# Reading a helical binder's interface, one mutant at a time

The surface in question is a patch of loops with a few strand residues at its edge. Its middle is greasy, built around phenylalanine and methionine. Beside that lies a polar stretch of threonine and serine, and several lysines and an aspartate add charge. A good partner has to satisfy all three characters at once.

The patch belongs to a DKNYY family protein from Prevotellaceae, and the chain used here may be only one domain of it. The binder is an 84-residue minibinder with three helices. Everything reported below, structures and binding changes alike, is a computational model's prediction and not an observation, so whether any of these designs really binds is unknown.

Target sequence: MVAMMGITQLTNAQRYEIDHDRVYFDRELLKYADAHTFRDLGCGYAKDMYNVYMDGRVLENVDPASFRLKESTSWRNRKGINEPLSSIRGYYKTKFNVYYGDKKIDAVPGSFKELGGGYAKDAFNVFYYGEKIKGAMATSFKYKGNGYAEDSFDVYYRGKKIE

Starting binder sequence: QSLLYLRSAYGFAELVFEKAGGNLDRALRINKERMEILYKDDIEDFEKEEGRKPSQEDLQELLAGVEEIKRVVAEFLKEIAANQ

Co-folded model of the target and the binder:
């Protein structure tokens, strides 16, 4: 599927459809799906920033940031650098650029690394699903699991500072 | 190096200066302490990725990278303090 507005790529097994700000499974609205971050993972699985779905049903107690189908692992991207994204939106880098999905992000490639749970950083910046976390201290930033992260000054949940 | 790198380093220096309460000496101390953490993390990352401990040559390369970042951030901290 092309991630740009207005164009739908047809597939043999496509049962999820994204239409503007809405997502459907077999023509039924997925009420809480976030169309902007939604990804069809194949085999009836999909995820967005908040949930993982199986045949249109939300899977309880599954963290979308850590959920991967076995064939969708991207460790080859660390070795190949110029490998295109396959079936899962995620981070990848070239020699000169870093991307989240098909969007270039302002990350410094030479120090860029993924931390898990949708978090990533370079020497100076921290990102959550490709969006810079303003005010996060990159040098001490660590992912703690289950959407939680911290730096020397603050704790973060799902990319947002918490008090 | 690149414009992106320099902009990112300057933004990081601004954050460190803010966390230091606008005090240059404290900001330089924070920078030093954070870069020591970065060095330790880089060693851990090396071991995970390479499956071995870094050689002395590897450690020198890792340290040189961290020291360059520390130097660039320290210069920006001084510029920020001079312009406040």
């Amino acid at each position: 599927m092309v991630a740009m507005m207005g164009i739908t790529q047809l597939t043999n097994a496509q049962r999820y459809e994204i239409d503007h700000d809405r997502v459907y499974f077999d023509r039924e609205l997925l009420k809480y799906a976030d169309a902007h971050t939604f990804r069809d993972l194949g085999c009836g699985y999909a995820k967005d920033m908040y949930n993982v779905y199986m045949d249109g049903r939300v899977l309880e107690n599954v963290d979308p940031a850590s959920f991967r189908l076995k064939e969708s692992t991207s460790w080859r991207n660390r070795k190949g650098i110029n490998e295109p994204l396959s079936s899962i939106r995620g981070y990848y880098k070239t020699k000169f650029n870093v991307y989240y999905g098909d969007k270039k992000i302002d990350a410094v490639p030479g120090s860029f690394k993924e931390l898990g749970g949708g978090y990533a950083k370079d020497a100076f910046n921290v990102f959550y699903y490709g969006e810079k976390i303003k005010g996060a201290m990159a040098t001490s930033f660590k992912y703690k699991g289950n959407g939680y992260a911290e730096d020397s000054f603050d704790v973060y949940y799902r990319g947002k500072k918490i008090e | 190096q690149s414009l992106l790198y320099l902009r990112s380093a300057y933004g990081f220096a601004e954050l460190v200066f803010e966390k230091a309460g606008g005090n240059l000496d404290r900001a330089l101390r924070i920078n030093k302490e954070r870069m020591e953490i970065l060095y330790k993390d880089d060693i851990e990352d090396f071991e995970k990725e390479e499956g071995r401990k870094p050689s002395q040559e590897d450690l020198q390369e890792l340290l040189a990278g961290v020291e360059e970042i520390k130097r660039v951030v320290a210069e920006f901290l001084k510029e920020i303090a001079a312009n406040q």

In the starting model, helix 1 does most of the greasy work. The binder's Y5, S8, A9 and F12 all rest against the target's F124, while F12, L15 and V16 cover the target's M137. L4 sits on the target's D106 and V108, and K19 pairs with the target's D154. Helix 2 brings R34 to T139 and places D41 and D45 near lysines. Helix 3 adds I69, also against F124.

Each mutant below is built on the current lead, meaning the best design so far, and is compared with it. The starting design is the first lead.

## Y5S with A9S

Both swaps put a serine on helix 1. Would you rate the pair as positive, negative or null for affinity?

Result: Negative, most likely; the predicted drop is plain, and the lead stays as it was.

In the lead, the binder's Y5 and A9 both lie against the target's F124. With serine at both positions, the model no longer places either residue confidently. A likely reason is that small, polar serine offers a greasy phenylalanine less than tyrosine does. The two swaps came together, so their shares can't be separated.

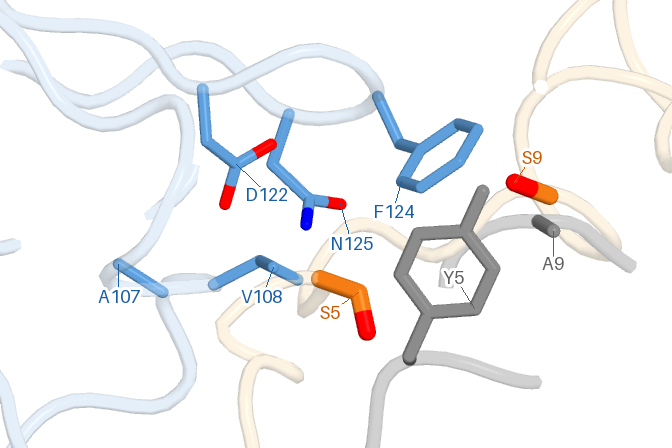
Close-up of Y5S and A9S laid onto the starting design's pose, with old side chains gray, new ones orange and the target's A107, V108, D122, F124 and N125 blue. The close-ups each come from a single predicted structure, whose polar contacts are dashed; only those that persist from model to model count as bonds in the text.

## I37L with D42N

Both swaps are on helix 2: one trades a greasy side chain for its isomer, the other removes a negative charge. Relative to the current lead, would the pair be expected to raise or lower binding to the target?

Result: Raise it, most likely, by a plain margin; this mutant becomes the current lead, and both swaps carry forward.

The binder's I37 only grazes the target's T139, whereas L37 makes light contact with T139, S140 and S152. Position 42 has no lasting contact with the target before or after. Nearby, the binder's R34 now also reaches M137, and D41 forms a salt bridge with K121. The wider set of contacts may account for the gain, but nothing here separates the two swaps.

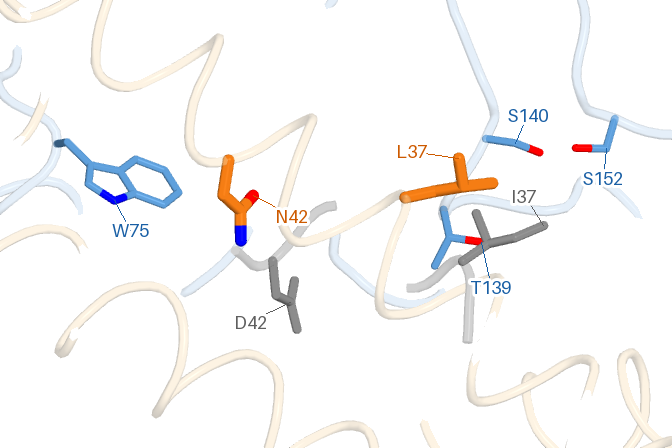
Close-up of I37L and D42N, with the target's W75, T139, S140 and S152.

## Y5F with L15V

On helix 1, tyrosine loses its hydroxyl and leucine is trimmed to valine. In which direction does the pair push binding?

Result: Downward, by a large predicted margin; the lead is unchanged.

In the lead, the binder's Y5 sits on the target's F124, and L15 covers G135 and M137. Neither replacement gets a confident placement. Valine is smaller than leucine, so it may fill the space by M137 less well. Phenylalanine is still a large aromatic, which makes Y5F the less obvious suspect, though this mutant alone can't settle it.

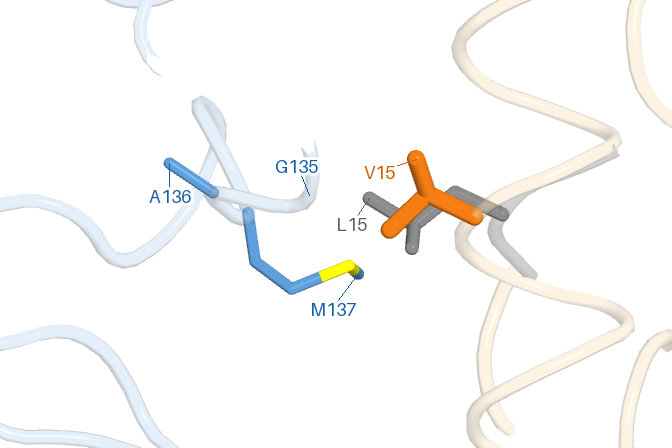
Close-up of L15V, with the target's G135, A136 and M137.

## D58Y with I69V

Both swaps are on helix 3: an acid becomes an aromatic, and isoleucine becomes the slightly smaller valine. Does the pair weaken the interaction between the binder and the target?

Result: Yes, it is predicted to weaken the interaction greatly, and the lead stays.

The binder's D58 makes a salt bridge with the target's R76, and I69 rests on F124. In the mutant, neither contact is confidently modelled. Tyrosine has no negative charge to offer the arginine, which may be part of the story, but the loss can't be assigned to one swap.

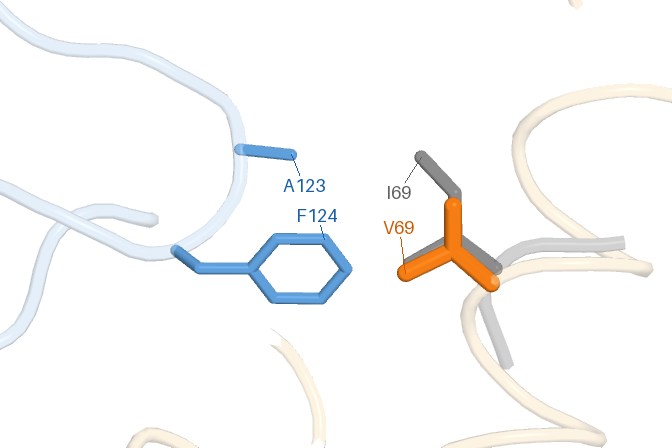
Close-up of I69V, with the target's A123 and F124.

## F12K with E50S

A helix 1 phenylalanine becomes lysine, and a helix 2 glutamate becomes serine. Which direction does binding move?

Result: Downward, most likely, and far; the lead is unchanged.

The binder's F12 touches the target's F124, M137 and T139 together, making it one of the broadest greasy contacts in the design. E50 merely brushes S74. Neither new residue is placed with confidence. Putting a charged lysine where an aromatic ring met phenylalanine and methionine is the likelier problem, though E50S came along with it.

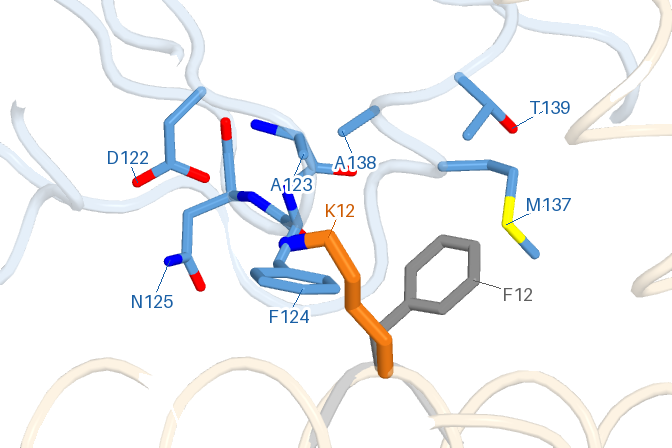
Close-up of F12K laid onto the current lead's pose, with the target's D122, A123, F124, N125, M137, A138 and T139.

## S8I with L15F

Two helix 1 residues become bulkier: serine to isoleucine, and leucine to phenylalanine. Is the pair positive, negative or null for affinity?

Result: Negative, most likely, with a large predicted loss; the lead holds.

The binder's S8 lies against the target's F124 and hydrogen-bonds to N125, while L15 covers G135 and M137. The model commits to no placement for the new side chains. Isoleucine's side chain can't make a hydrogen bond, so S8I probably gives up the link to N125. How much L15F adds to the loss is unclear.

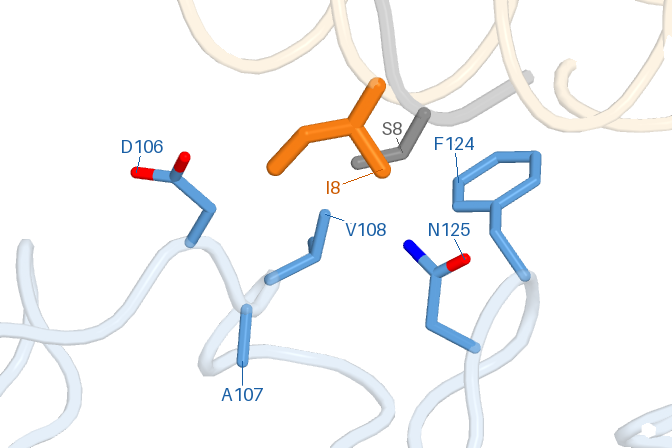
Close-up of S8I, with the target's D106, A107, V108, F124 and N125.

## A9Y with V73W

Here two small or medium side chains become large aromatics, one on helix 1 and one on helix 3. Compared with the current lead, would binding be expected to rise or fall?

Result: Fall, most likely, and by a lot; the lead stays as it was.

The binder's A9 sits directly on the target's F124, and V73 just reaches the same residue. Neither tyrosine nor tryptophan is confidently placed there. Aromatic groups can suit a phenylalanine, so the likelier trouble is size, with too much bulk where the helices lie close to F124.

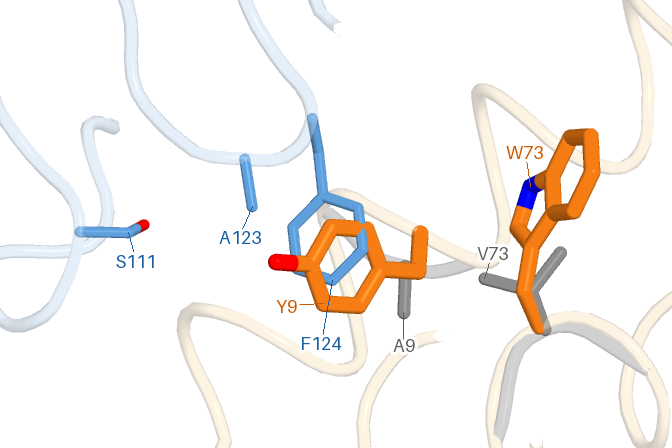
Close-up of A9Y and V73W laid onto the current lead's pose, with the target's S111, A123 and F124.

## E50H with D58E

Glutamate becomes histidine on helix 2, and aspartate becomes the longer glutamate on helix 3. In which direction does the pair push binding?

Result: Nowhere, by prediction; binding stays about where it was, and the lead is kept.

The binder's E50 only brushes the target's S74, and D58 has its salt bridge with R76. After the swaps, neither position keeps a lasting contact. Losing both without a clear penalty suggests that this edge contributes little to predicted binding.

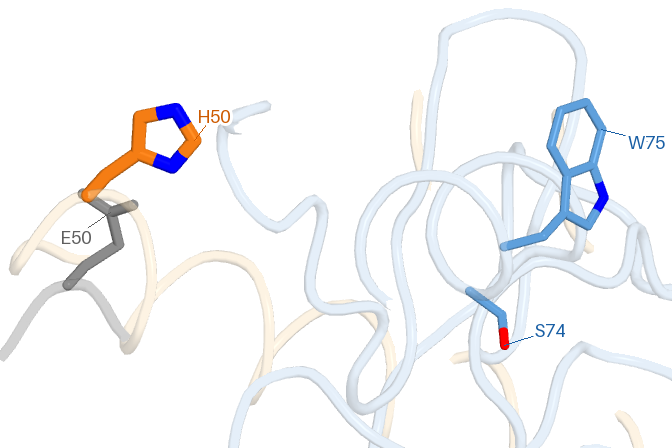
Close-up of E50H, with the target's S74 and W75.

## V16E with L38Q

Two greasy residues turn hydrophilic: valine to glutamate on helix 1, and leucine to glutamine on helix 2. Does this weaken the interaction between the binder and the target?

Result: Yes, the model expects a much weaker interaction, and the lead is unchanged.

The binder's V16 covers the target's M137, and L38 lightly touches T139. Neither new side chain is confidently placed. A negative charge facing methionine is a plausible cause, but the loss of greasy surface at position 38 could also matter.

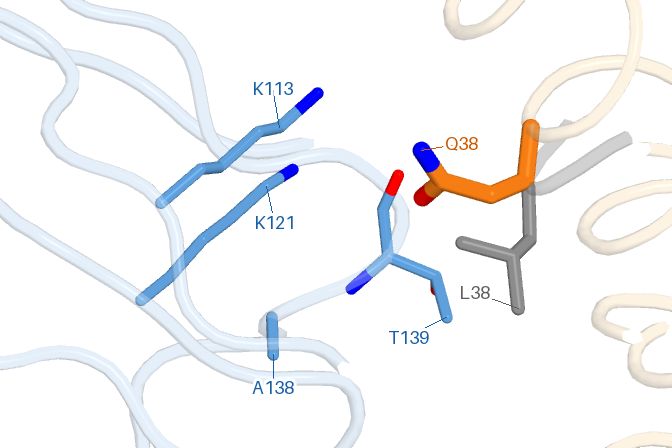
Close-up of L38Q, with the target's K113, K121, A138 and T139.

## L4F with Y5D

These neighbors near the start of helix 1 change in different ways: leucine becomes aromatic, and tyrosine becomes an acid. Which way does binding go?

Result: Downward, most likely, by a large margin; the lead stays.

The binder's L4 lies on the target's D106 and V108, and Y5 on F124. The mutant has no confident placement for either replacement. A charged aspartate is a poor match for a phenylalanine surface, which makes Y5D a reasonable suspect, with L4F's part unresolved.

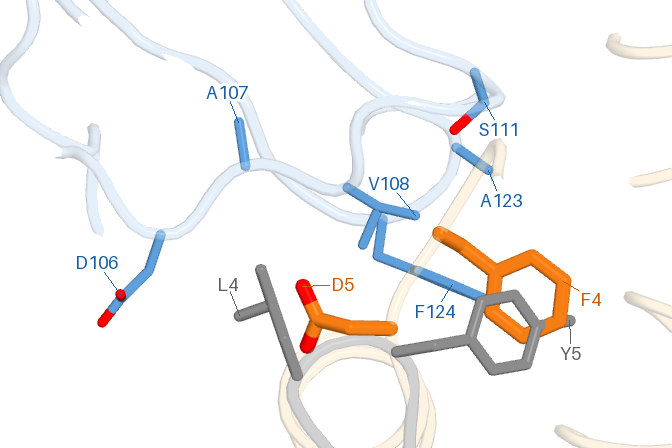
Close-up of L4F and Y5D laid onto the current lead's pose, with the target's D106, A107, V108, S111, A123 and F124.

## S8F with F46W

Serine becomes phenylalanine on helix 1, and phenylalanine becomes the larger tryptophan on helix 2. Positive, negative or null for affinity?

Result: Negative, most likely, and strongly so; the lead is unchanged.

The binder's S8 combines contact with the target's F124 and a hydrogen bond to N125, while F46 rests on W75. Neither new residue is confidently positioned. As with isoleucine, phenylalanine's side chain can't replace serine's hydrogen bond, although F46W may share the blame.

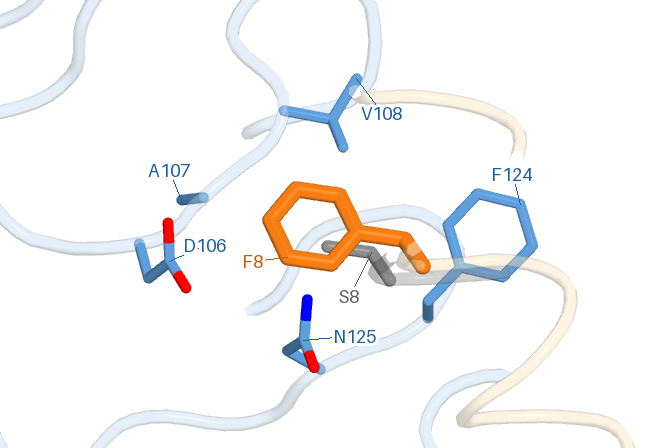
Close-up of S8F, with the target's D106, A107, V108, F124 and N125.

## Y5F with R34Q

Y5F returns with a new partner, a helix 2 swap from charged arginine to neutral glutamine. Relative to the current lead, is the pair predicted to raise or lower binding?

Result: Raise it, most likely, and by a large margin; this mutant becomes the current lead, carrying both swaps forward.

The binder's F5 keeps Y5's place on the target's F124. Q34 stays against M137 and T139, as R34 did, but its hydrogen bonding spreads from S152 alone to T139, S140 and S152. An uncharged polar side chain plausibly suits this threonine and serine stretch. The pair shares the credit, but the result does show that Y5F can be tolerated, which shifts suspicion for its earlier failure toward L15V. One blemish is that the binder's K19 now lies close to the target's K161, a like charge.

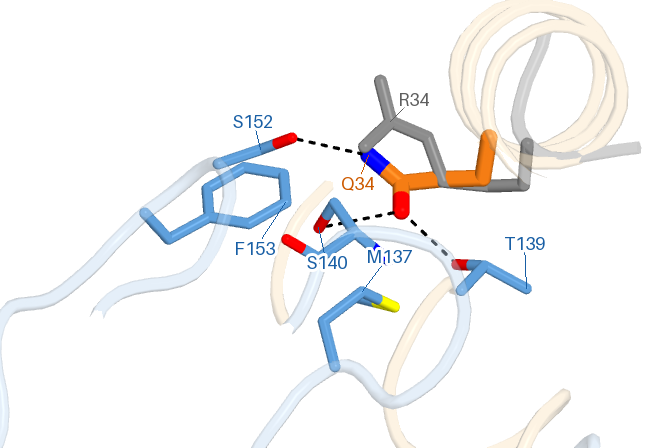
Close-up of R34Q, with the target's M137, T139, S140, S152 and F153.

## E49P with I69L

Glutamate becomes proline on helix 2, and isoleucine becomes its isomer leucine on helix 3. In which direction does the pair push binding?

Result: Nowhere, most likely; it stays put, and so does the lead.

Position 49 has no lasting contact before or after, and the binder's L69 stays on the target's F124 just as I69 did. L4, L37 and V73 pick up small contacts, while D45 no longer rests against K113. Leucine is as greasy as isoleucine, which may be why the swap costs nothing clear.

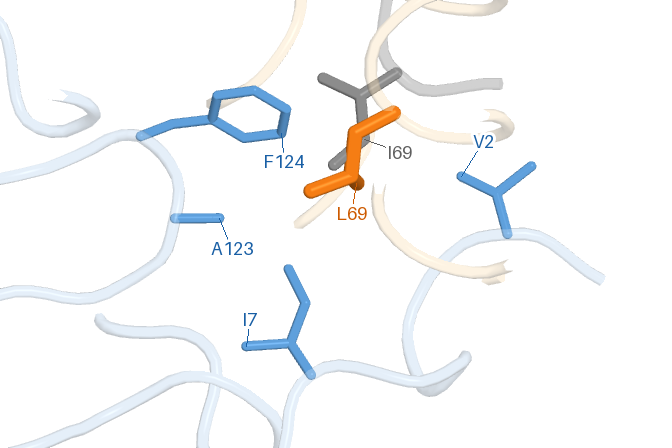
Close-up of I69L, with the target's V2, I7, A123 and F124.

## F5M with L37Y

An aromatic becomes a flexible greasy chain on helix 1, and a greasy chain becomes an aromatic on helix 2. Does the pair weaken the interaction?

Result: No, the interaction is predicted to be essentially unaffected; the lead is kept.

The binder's M5 still covers the target's F124, so another large greasy residue appears to serve there. Y37 settles on S140, but M35 and L38 lose their contacts with T139. Those changes may offset one another.

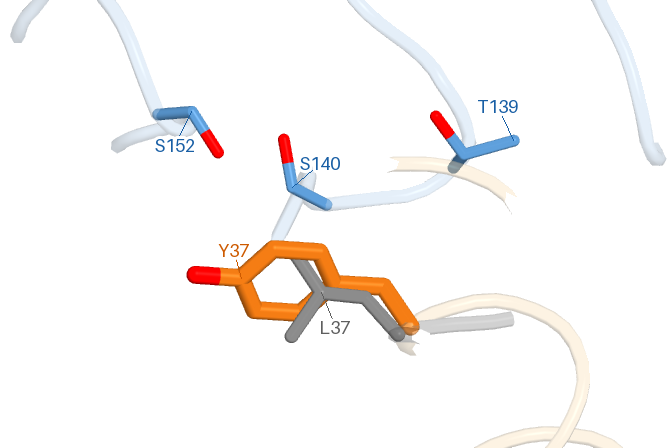
Close-up of L37Y, with the target's T139, S140 and S152.

## L4W with D41K

Leucine becomes tryptophan on helix 1, and an acid becomes a base on helix 2. Which direction does binding move?

Result: Downward, most likely, by a plain margin; the lead stays.

The binder's W4 trades the target's D106 for D122 and F124 while keeping V108, and S8 loses its hydrogen bond to N125. On helix 2, D41 had paired with both K113 and K121, but K41 has no lasting contact. Like charges repel, so lysine is probably a poor fit there. E49 gains a salt bridge with K113, which evidently doesn't make up the difference.

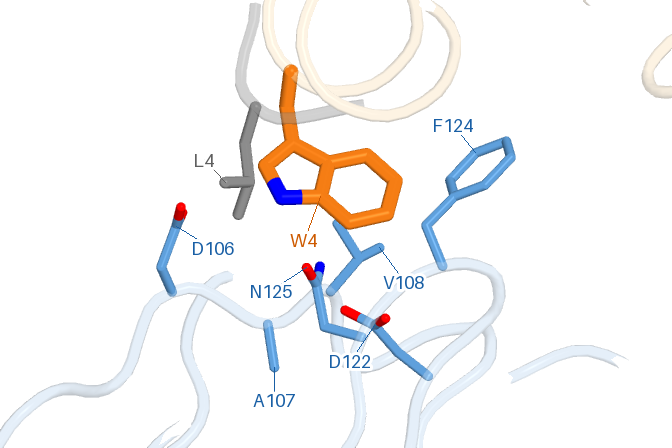
Close-up of L4W, with the target's D106, A107, V108, D122, F124 and N125.

## D41E with D45N

On helix 2, one acid becomes a longer acid and the other becomes its neutral counterpart. Positive, negative or null for affinity?

Result: Null, most likely; no clear change is predicted, and the lead remains.

The binder's E41 keeps the salt bridges to the target's K113 and K121. N45 loses the one to K113 and only grazes it. Because position 41 still engages that lysine, the charge at position 45 may be partly redundant.

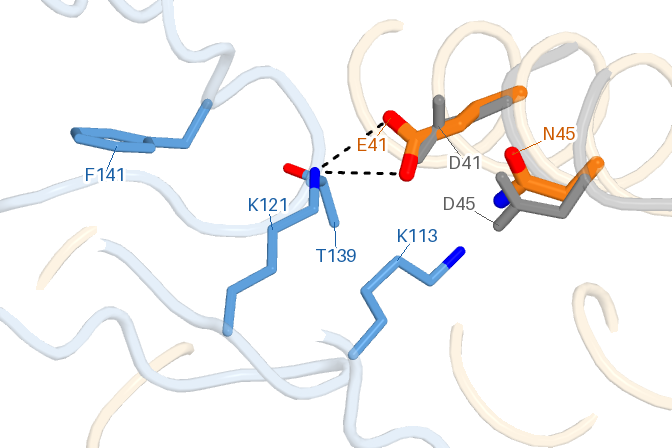
Close-up of D41E and D45N, with the target's K113, K121, T139 and F141.

## The best design and what this target wants

The overall best is the Y5F with R34Q mutant, which also carries I37L and D42N. It is predicted to bind far better than the starting design.

Final binder sequence: QSLLFLRSAYGFAELVFEKAGGNLDRALRINKEQMELLYKDNIEDFEKEEGRKPSQEDLQELLAGVEEIKRVVAEFLKEIAANQ

The predictions favor a greasy helix 1 face against the target's F124 and M137. Position 5 wants a large greasy side chain: phenylalanine and methionine both hold F124, while the mutants with serine or aspartate there are predicted to do worse. F12, L15 and V16 look best left greasy, and at 15 both a smaller and a larger replacement appear in failed pairs. Positions 8 and 9 seem to want small residues, with serine at 8 also bonding to N125. L4 is best kept, since both aromatic replacements appear in losing mutants. All of these losses came from paired swaps, so each single-position lesson remains tentative.

On helix 2, a neutral polar side chain at position 34 suits the target's T139, S140 and S152, and leucine at 37 sits well beside them. Position 41 should stay acidic to meet K113 and K121, while the acid at 45 looks less essential. On helix 3, position 69 accepts isoleucine or leucine against F124, and valine remains doubtful. What the predictions most consistently advise against is placing charge on the greasy center, adding bulk where helix 1 lies close to the target, or setting a positive charge beside its lysines.

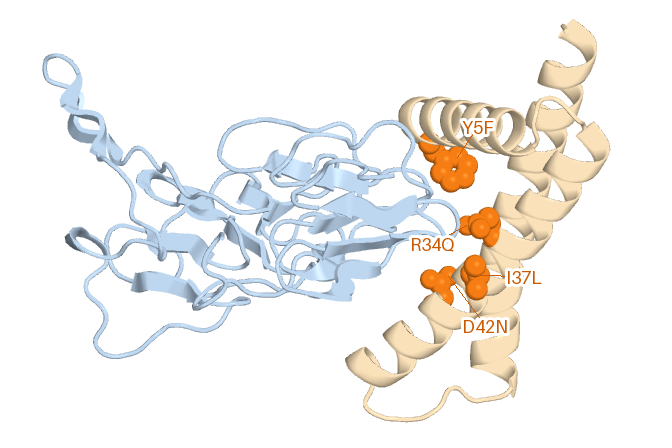
The whole final complex, with the target pale blue, the binder pale orange and the side chains that differ from the starting design shown as orange spheres.